# A minibinder against an actinomycete winged helix-turn-helix regulator

Target, a winged helix-turn-helix transcriptional regulator from Actinomycetes: MSGRAVTVAQLLAAAEVFDLLSAPTRLHLVWSLAAGEQDVTTLAERTGVSIPAASQHLAKLKAAGIVTPRREGRRQLYRVTDQRTLAVVDGMLSSISPHGFPAP

Starting design, a 79-residue minibinder: MSAEERLARAIARFFARIDPRALDAGEEEFERIARSFLRRQLEELRRMGLDLEGKEELFIAVAVETLRELRRERRRAAQ

Structure prediction before any mutation:
């Protein structure tokens, strides 16, 4: 069973996930997506930012491998697909109140 | 800065974002809450294959120091 030793690359990748989620808007976006796939317009509305700003944050999350878009007709839906991020969100909810980060 | 230190600081900033009330606690309660959270995070990291064997003390020290910096910033901003 491989994966016993931790590499520098793995630690830096984990740190990047936490760094990206420390930004208020990006955390809110990921939290909103935990309930299911959503397009950028809905995400912008829920997080209280402009569509271009939401797109920029989603691009950073996509570049880091945290979210993945898929096309559905004329819509592009985002979902959280990074297992490290899902583990962080799951661990956070089991350790801290689910209302620790209020939805706007 | 080492990868372990970078991770510790990132986790501290993340904790401060999700549970800011812990930063408002008194000194002894803050320390207890912070260390309890960090010990749990080390266990979660281990379960995900990110075992910091031999560097847990460094991880906790760096993360706690980062949280203390954020706590000071939060208390000044609230005045």
């Amino acid at each position: 069973m491989s994966g016993r030793a931790v590499t520098v690359a793995q630690l830096l990748a984990a740190a990047e996930v936490f760094d990206l989620l420390s930004a208020p808007t990006r955390l809110h976006l990921v939290w909103s997506l935990a309930a299911g796939e959503q397009d950028v317009t809905t995400l912008a509305e829920r997080t209280g930012v402009s569509i271009p700003a939401a797109s920029q944050h989603l691009a950073k999350l996509k570049a880091a491998g945290i979210v993945t878009p898929r096309r559905e007709g004329r819509r592009q839906l985002y979902r959280v697909t990074d297992q490290r991020t899902l583990a962080v969100v799951d661990g956070m909810l089991s350790s801290i109140s689910p209302h620790g980060f209020p939805a706007p | 800065m080492s990868a372990e230190e970078r991770l510790a600081r990132a986790i501290a900033r993340f904790f401060a974002r999700i549970d800011p009330r812990a930063l408002d606690a008194g000194e002894e309660e803050f320390e207890r809450i912070a260390r309890s959270f960090l010990r749990r995070q080390l266990e979660e990291l281990r379960r995900m294959g990110l075992d910091l064997e031999g560097k847990e003390e460094l991880f906790i020290a760096v993360a706690v120091e980062t949280l203390r910096e954020l706590r000071r910033e939060r208390r000044r901003a609230a005045q």

The site was a largely hydrophobic helical surface. The binder's first helix lay along the target's Leu11, Ala15 and Phe18, with binder Phe14 reaching target Leu21, Leu27 and Met92. The binder's third helix met the target's Ser95 and Ile96. All structures and outcomes described here were computed from models of the interface, not measured.

## The first helix and its surroundings

The first mutant, p.Glu4Gln, outperformed the starting design in silico. Near the start of the binder's first helix, glutamine packed against the target's Leu11 as glutamate had, and a neutral amide may sit more comfortably beside leucine than a charge does. Contacts also shifted elsewhere, with binder Gln41 reaching target Phe18, so the cause was uncertain. This became the working design.

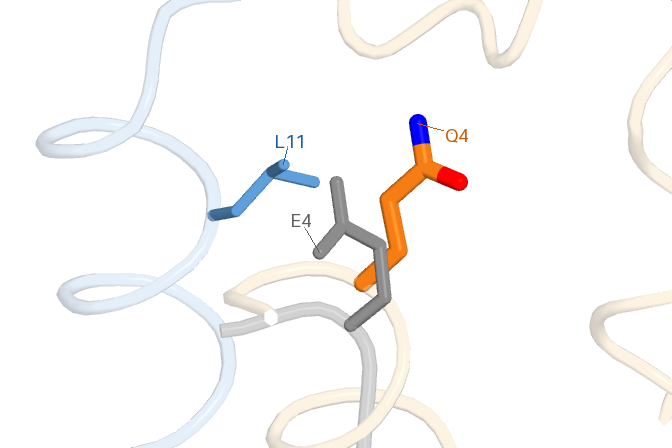
The p.Glu4Gln mutation beside target Leu11, with the old side chain in gray, the new one in orange and target residues in blue. In every panel, a dashed line is a polar contact in that particular model; a bond that most other predictions lack is treated as absent in the text.

Combining p.Gln4Met with p.Arg40Glu was predicted to weaken binding severely. Binder Gln4 had touched the target's Leu11, and Arg40, in the third helix, its Ser94. The mutant could not be placed reliably on the target and was dropped. Reversing the charge at position 40 was a plausible cause, though the methionine could not be cleared.

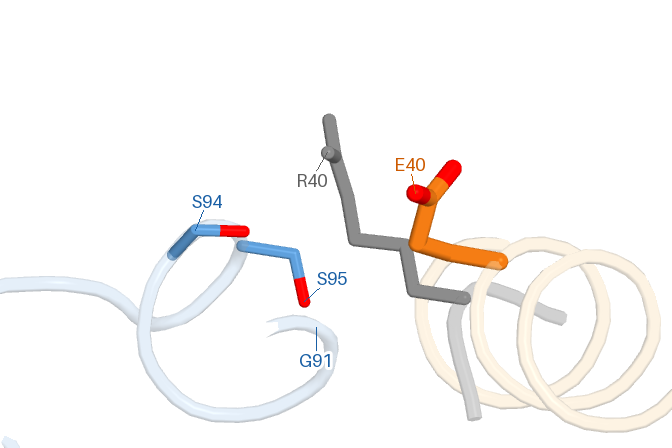
The p.Arg40Glu mutation with target Gly91, Ser94 and Ser95.

On its own, p.Phe14Tyr was predicted to be highly damaging. The binder's Phe14 had nestled among target Phe18, Leu21, Leu27, Val88 and Met92, and with tyrosine no credible complex emerged. The added hydroxyl probably lacked either room or a hydrogen-bond partner in this greasy pocket. Phenylalanine stayed.

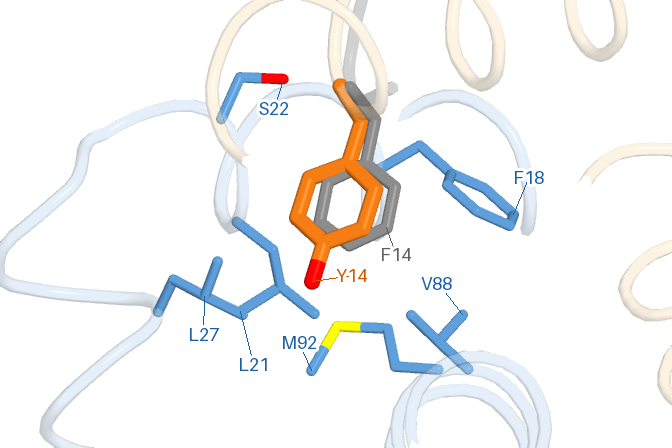
The p.Phe14Tyr mutation laid onto the earlier design's pose, with target Phe18, Leu21, Leu27, Val88 and Met92.

The p.Ala10Ile mutant underperformed badly in silico. Binder Ala10, in the first helix, had rested against the target's Ala15, whereas the mutant found no dependable binding mode. Facing alanines let helices approach closely, and a branched side chain would probably wedge them apart. Alanine was retained.

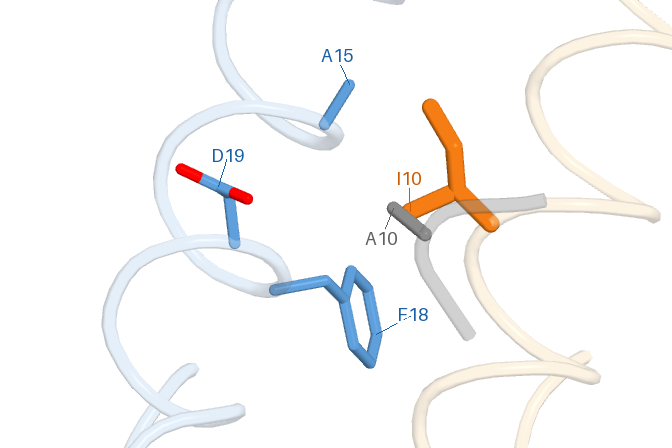
The p.Ala10Ile mutation with target Ala15, Phe18 and Asp19.

Together, p.Arg6Glu, p.Glu29Asp and p.Asp51Ser were predicted to weaken binding sharply. Binder Arg6 had packed on target Leu12 and formed a salt bridge with target Asp19. In the binder's third helix, Glu29 had no stable contact, and loop residue Asp51 only grazed the target's Arg4 and Val6. The rejected mutant had no trustworthy placement. Turning attraction into repulsion at position 6 was the likeliest explanation, but was not tested alone.

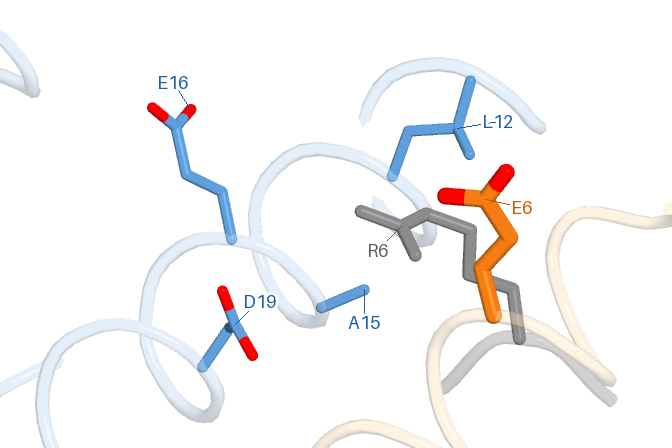
The p.Arg6Glu mutation with target Leu12, Ala15, Glu16 and Asp19.

## The third helix and the central pocket

A mutant carrying p.Arg6Ser, p.Ile33Phe and p.Glu44Val underperformed the working design in silico. Binder Ser6 lost the salt bridge to target Asp19 and only brushed target Leu12 and Ala15. Neither residue at position 33 engaged the target steadily. In the third helix, Val44 packed on target Ala87 and Val88, where glutamate had lain against Ala87 and the like-charged Asp90. The lost salt bridge may have outweighed any relief there, and none of the mutations was kept.

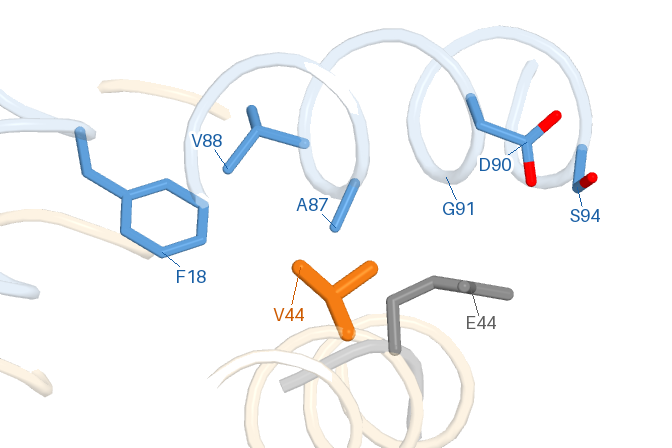
The p.Glu44Val mutation with target Ala87, Val88 and Asp90.

The combination of p.Phe14Ile, p.Gln41Val and p.Gly49Asn was predicted to be very damaging. It removed the binder's ring from the pocket around target Phe18 and Met92. It also removed Gln41, which had packed on target Phe18 and Gly91 and hydrogen-bonded to the backbone of target Val88. Binder Gly49, in a loop, had scarcely reached target Arg4. No convincing complex formed, perhaps because shorter side chains left the center underfilled, and the mutant was discarded.

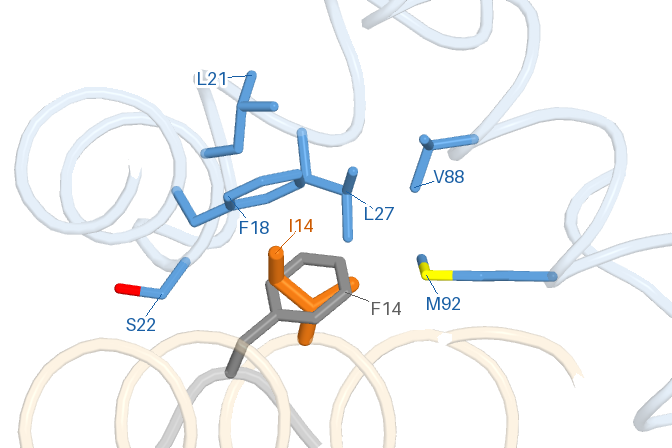
The p.Phe14Ile mutation with target Phe18, Leu21, Val88 and Met92.

Joining p.Glu44Val with p.Met48Glu and p.Asp51Asn was predicted to strengthen binding. Binder Val44 again exchanged an unfavorable approach to target Asp90 for packing on Ala87 and Val88. Glu48, late in the third helix, kept methionine's contacts with target Gln83, Arg84 and Ala87. Its charge might complement that arginine, although no salt bridge appeared. Binder Asn51 just brushed target Val6. Credit could not be divided among the mutations, and all three entered the working design.

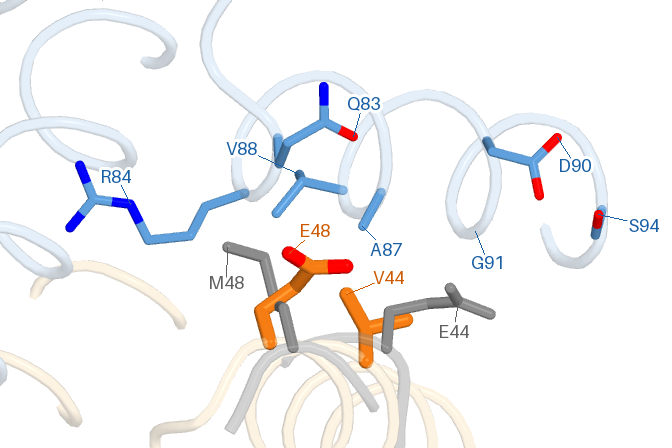
The p.Met48Glu and p.Glu44Val mutations with target Gln83, Arg84, Ala87, Val88 and Asp90.

With p.Phe14Met and p.Glu48Leu, the design underperformed heavily in silico. Binder Phe14 had filled its pocket while its backbone hydrogen-bonded to target Ser22, and Glu48 had lain against target Gln83, Arg84 and Ala87. The mutant's position on the target was unresolved, and it was set aside. Flexible methionine may be a poor substitute for a flat ring, though the leucine could have contributed.

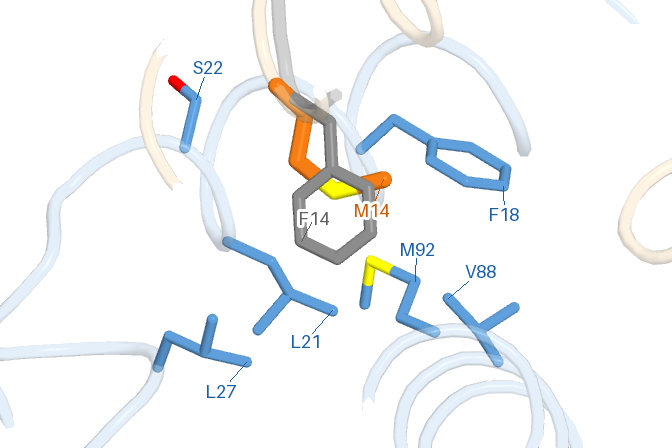
The p.Phe14Met mutation with target Phe18, Leu21, Ser22, Val88 and Met92.

## The fourth helix and the Ala15 face

The p.Leu58Phe mutation was predicted to be tolerated, with essentially no change. Neither side chain at this position in the binder's fourth helix made lasting contact with the target, so the extra bulk had little to offer the interface. The working design kept leucine.

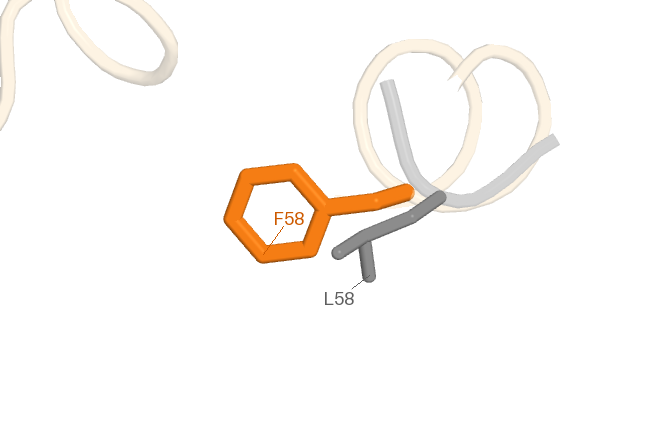
The p.Leu58Phe mutation, with no target residue near enough to be drawn.

A mutant bearing p.Leu7Ile, p.Ala10Val, p.Ile11Leu and p.Arg21Glu was predicted to weaken binding greatly. The binder's Leu7, Ala10 and Ile11 had together covered target Ala14, Ala15 and Phe18, while Arg21, in the second helix, touched target His99. No reliable complex remained, and the mutant was rejected. Conservative swaps can still spoil a close fit, and valine repeated the branching tried at position 10, but no single cause was isolated.

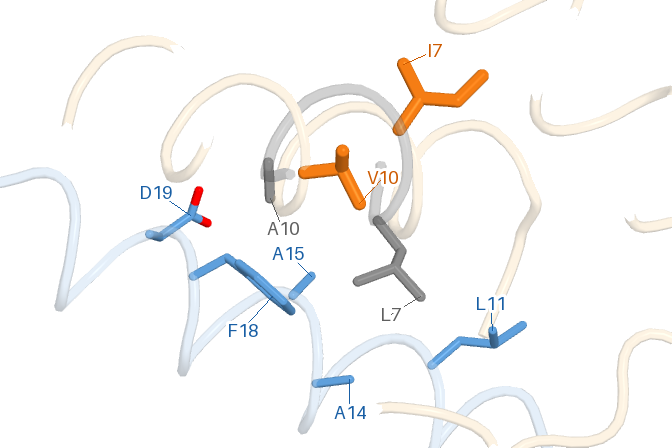
The p.Leu7Ile and p.Ala10Val mutations laid onto the earlier design's pose, with target Leu11, Ala14, Ala15 and Phe18.

## The target's C-terminal tail and the helical core

The single mutation p.Asp19Phe was predicted to be advantageous. In the loop after the binder's first helix, aspartate had touched only the target's Ile96. Phenylalanine kept that contact and added target Met92 and Pro102, while binder Phe15 also reached Pro102. Replacing a charge with a ring probably suited this nonpolar patch, despite some lost packing nearby. The mutation was carried forward.

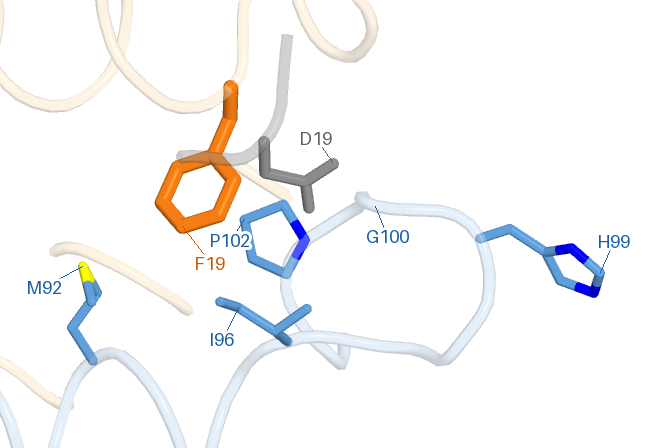
The p.Asp19Phe mutation with target Met92, Ile96 and Pro102.

The pair p.Phe15Tyr and p.Gln41Met outperformed the working design in silico. Binder Tyr15 lost phenylalanine's steady contact with target Pro102. Gln41 had by then been only skimming the target, whereas Met41 packed on its Phe18 and Gly91, and binder Phe19 gained target Phe101. A flexible, nonpolar methionine filling this space was the more apparent benefit, though it was not tested separately. Both mutations were adopted.

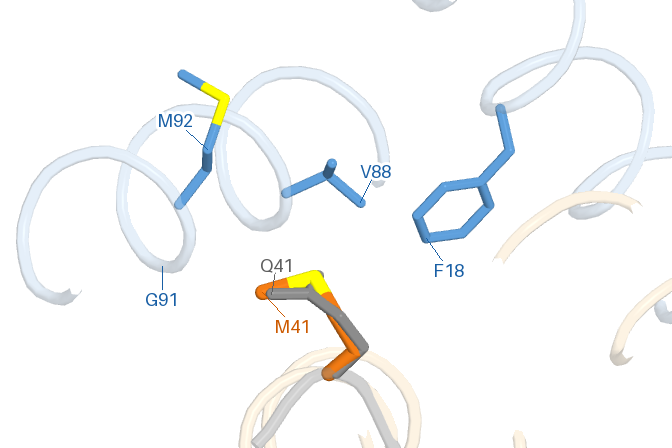
The p.Gln41Met mutation with target Phe18, Val88, Gly91 and Met92.

Pairing p.Phe14Tyr with p.Arg17Lys was predicted to be severely damaging. Binder Phe14 had contacted target Phe18, Leu21 and Met92, and Arg17, a helical turn later, target Ser22. The mutant could not be positioned with confidence and was dropped. Tyrosine alone had done the same earlier, so little could be learned about lysine.

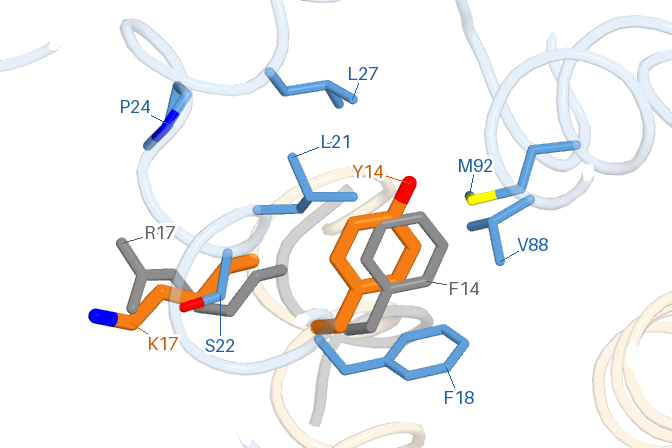
The p.Phe14Tyr and p.Arg17Lys mutations with target Phe18, Leu21, Ser22 and Met92.

The mutant with p.Ala3Ile, p.Ala10Glu, p.Arg13Ser and p.Arg40Tyr underperformed by a wide margin in silico. Binder Ala3 had fitted against target Val8, Leu11 and Leu12, and Ala10 against target Ala15. The binder's Arg13 had formed a salt bridge with target Asp19, and its Arg40 had packed on target Ser95. Crowding at the alanine positions and loss of the salt bridge could each explain why no dependable complex emerged. Nothing was retained.

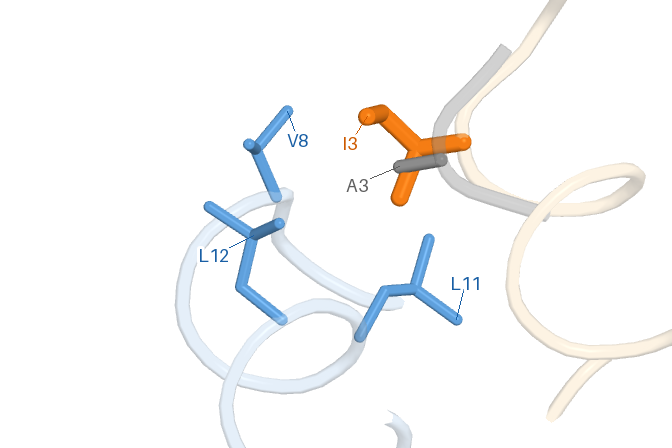
The p.Ala3Ile mutation with target Val8, Leu11 and Leu12.

For p.Arg32Ile, the predicted effect was neutral. In the binder's third helix, isoleucine packed on the target's terminal Pro104, which arginine had only grazed, and binder Ser36 also gained that contact. Packing against a possibly mobile chain end may be worth little. The working design was unchanged.

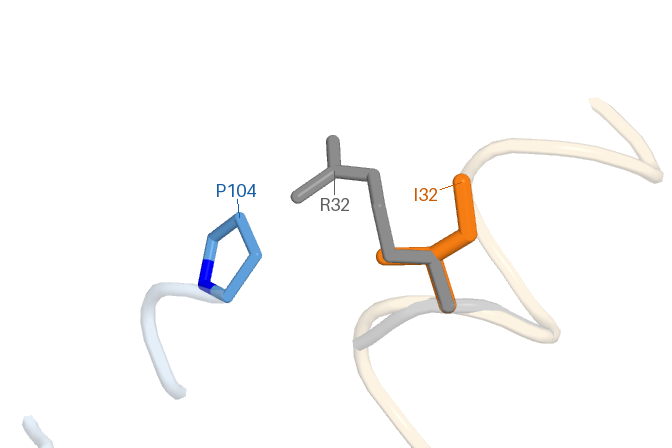
The p.Arg32Ile mutation with target Pro104.

Introducing p.Arg6Glu, p.Ile33Met, p.Ser36Ala and p.Met41Phe was predicted to weaken binding markedly. The complex still formed, with binder Glu6 on target Leu12 as arginine had been. Binder Met33 lost target Phe101, and Ala36 lost a faint contact with the tail. Binder Phe41 packed on target Phe18, Val88 and Met92, but Leu7 lost target Phe18 and Phe19 lost target Met92 and Phe101. The rigid ring may have displaced its neighbors, or Glu6 may have repelled target Asp19. The mutant was rejected.

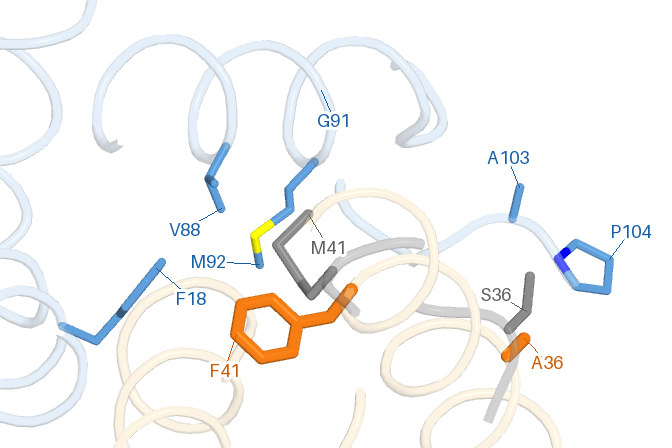
The p.Met41Phe and p.Ser36Ala mutations with target Phe18, Val88, Met92, Ala103 and Pro104.

## The target's chain ends

The p.Ile33Leu and p.Lys55Ile mutant was predicted to be tolerated, performing about as well as the working design. Binder Leu33 gave up isoleucine's contact with target Phe101, and loop position 55 had no steady contact either way. Binder Leu50 picked up target Gln10, while Ile18 lost target Ser22. These peripheral shifts seemed minor or offsetting, and neither mutation was taken forward.

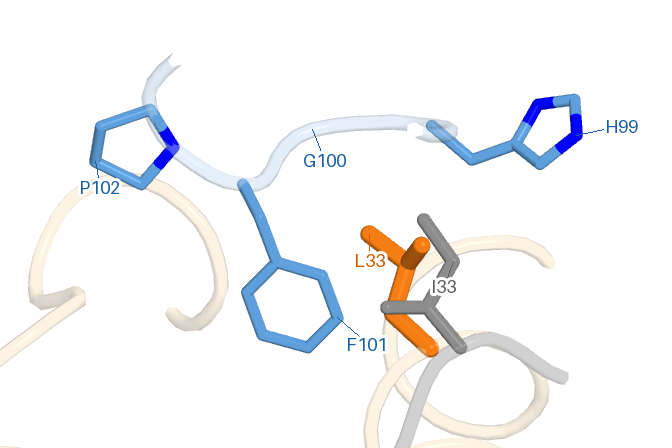
The p.Ile33Leu mutation with target His99, Gly100, Phe101 and Pro102.

A mutant combining p.Ile18Val, p.Leu38Val, p.Leu50Met and p.Lys55Ile was predicted to strengthen binding. At the end of the binder's first helix, Val18 met target Met92 instead of Ser22, Pro24 and Leu27. In the loop after the third helix, Met50 kept leucine's contacts with target Val6 and Leu11 and extended to Gln10 and Ala14. Binder Val38, like leucine, made no stable contact, and Ile55 just grazed target Val6. Methionine's reach was a plausible benefit, as was binder Phe14 regaining target Val88, but no mutation was isolated. All four were kept.

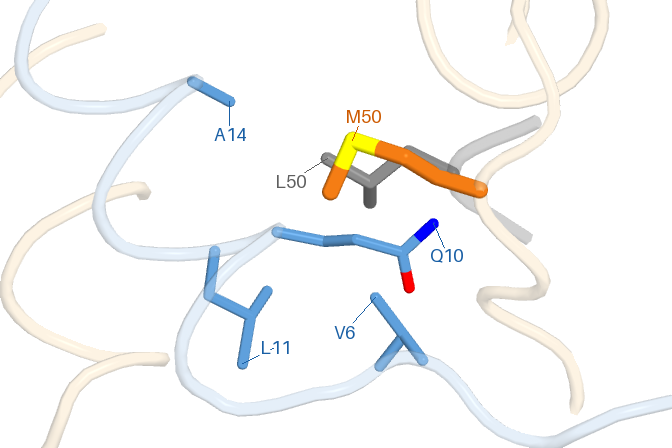
The p.Leu50Met mutation with target Val6, Gln10, Leu11 and Ala14.

## The complete interface

That mutant was the best overall. It far outperformed the starting design in silico, and its interface was predicted with confidence.

Final design: MSAQERLARAIARFYARVFPRALDAGEEEFERIARSFVRRMLEVLRREGMNLEGIEELFIAVAVETLRELRRERRRAAQ

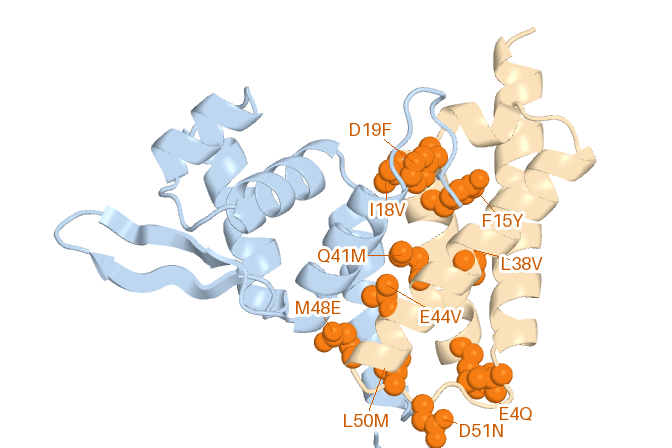
The whole final complex, with the target in pale blue, the binder in pale orange and side chains that differ from the start as orange spheres.

The predictions favored a close-fitting hydrophobic center around the target's Phe18, covered by binder Leu7, Ile11, Phe14, Met41 and Leu45. Position 14 appeared to need phenylalanine and position 10 a side chain as small as alanine. Every mutant altering either fared far worse, although only Tyr14 and Ile10 were tested alone.

Around that center, the models favored an aromatic ring at binder position 19, against the target's Ile96, Phe101 and Pro102, and neutral glutamine over glutamate at position 4. With support only from combined mutations, they also favored methionine at 41 and 50, valine at 18 and 44, and glutamate at 48. In the final model, binder Arg40 hydrogen-bonded to target Ser95 and the tail's backbone, and binder Asn51 to the backbone of target Gly3, Arg4 and Val6.

The predictions argued chiefly against a hydroxyl in the Phe14 pocket and bulk opposite target Ala15. More tentatively, they discouraged acidic side chains near target Asp19 or Asp90 and replacement of binder Arg6 or Arg40. Added hydrophobic surface away from the interface, or against the very tip of the target's tail, brought no predicted gain.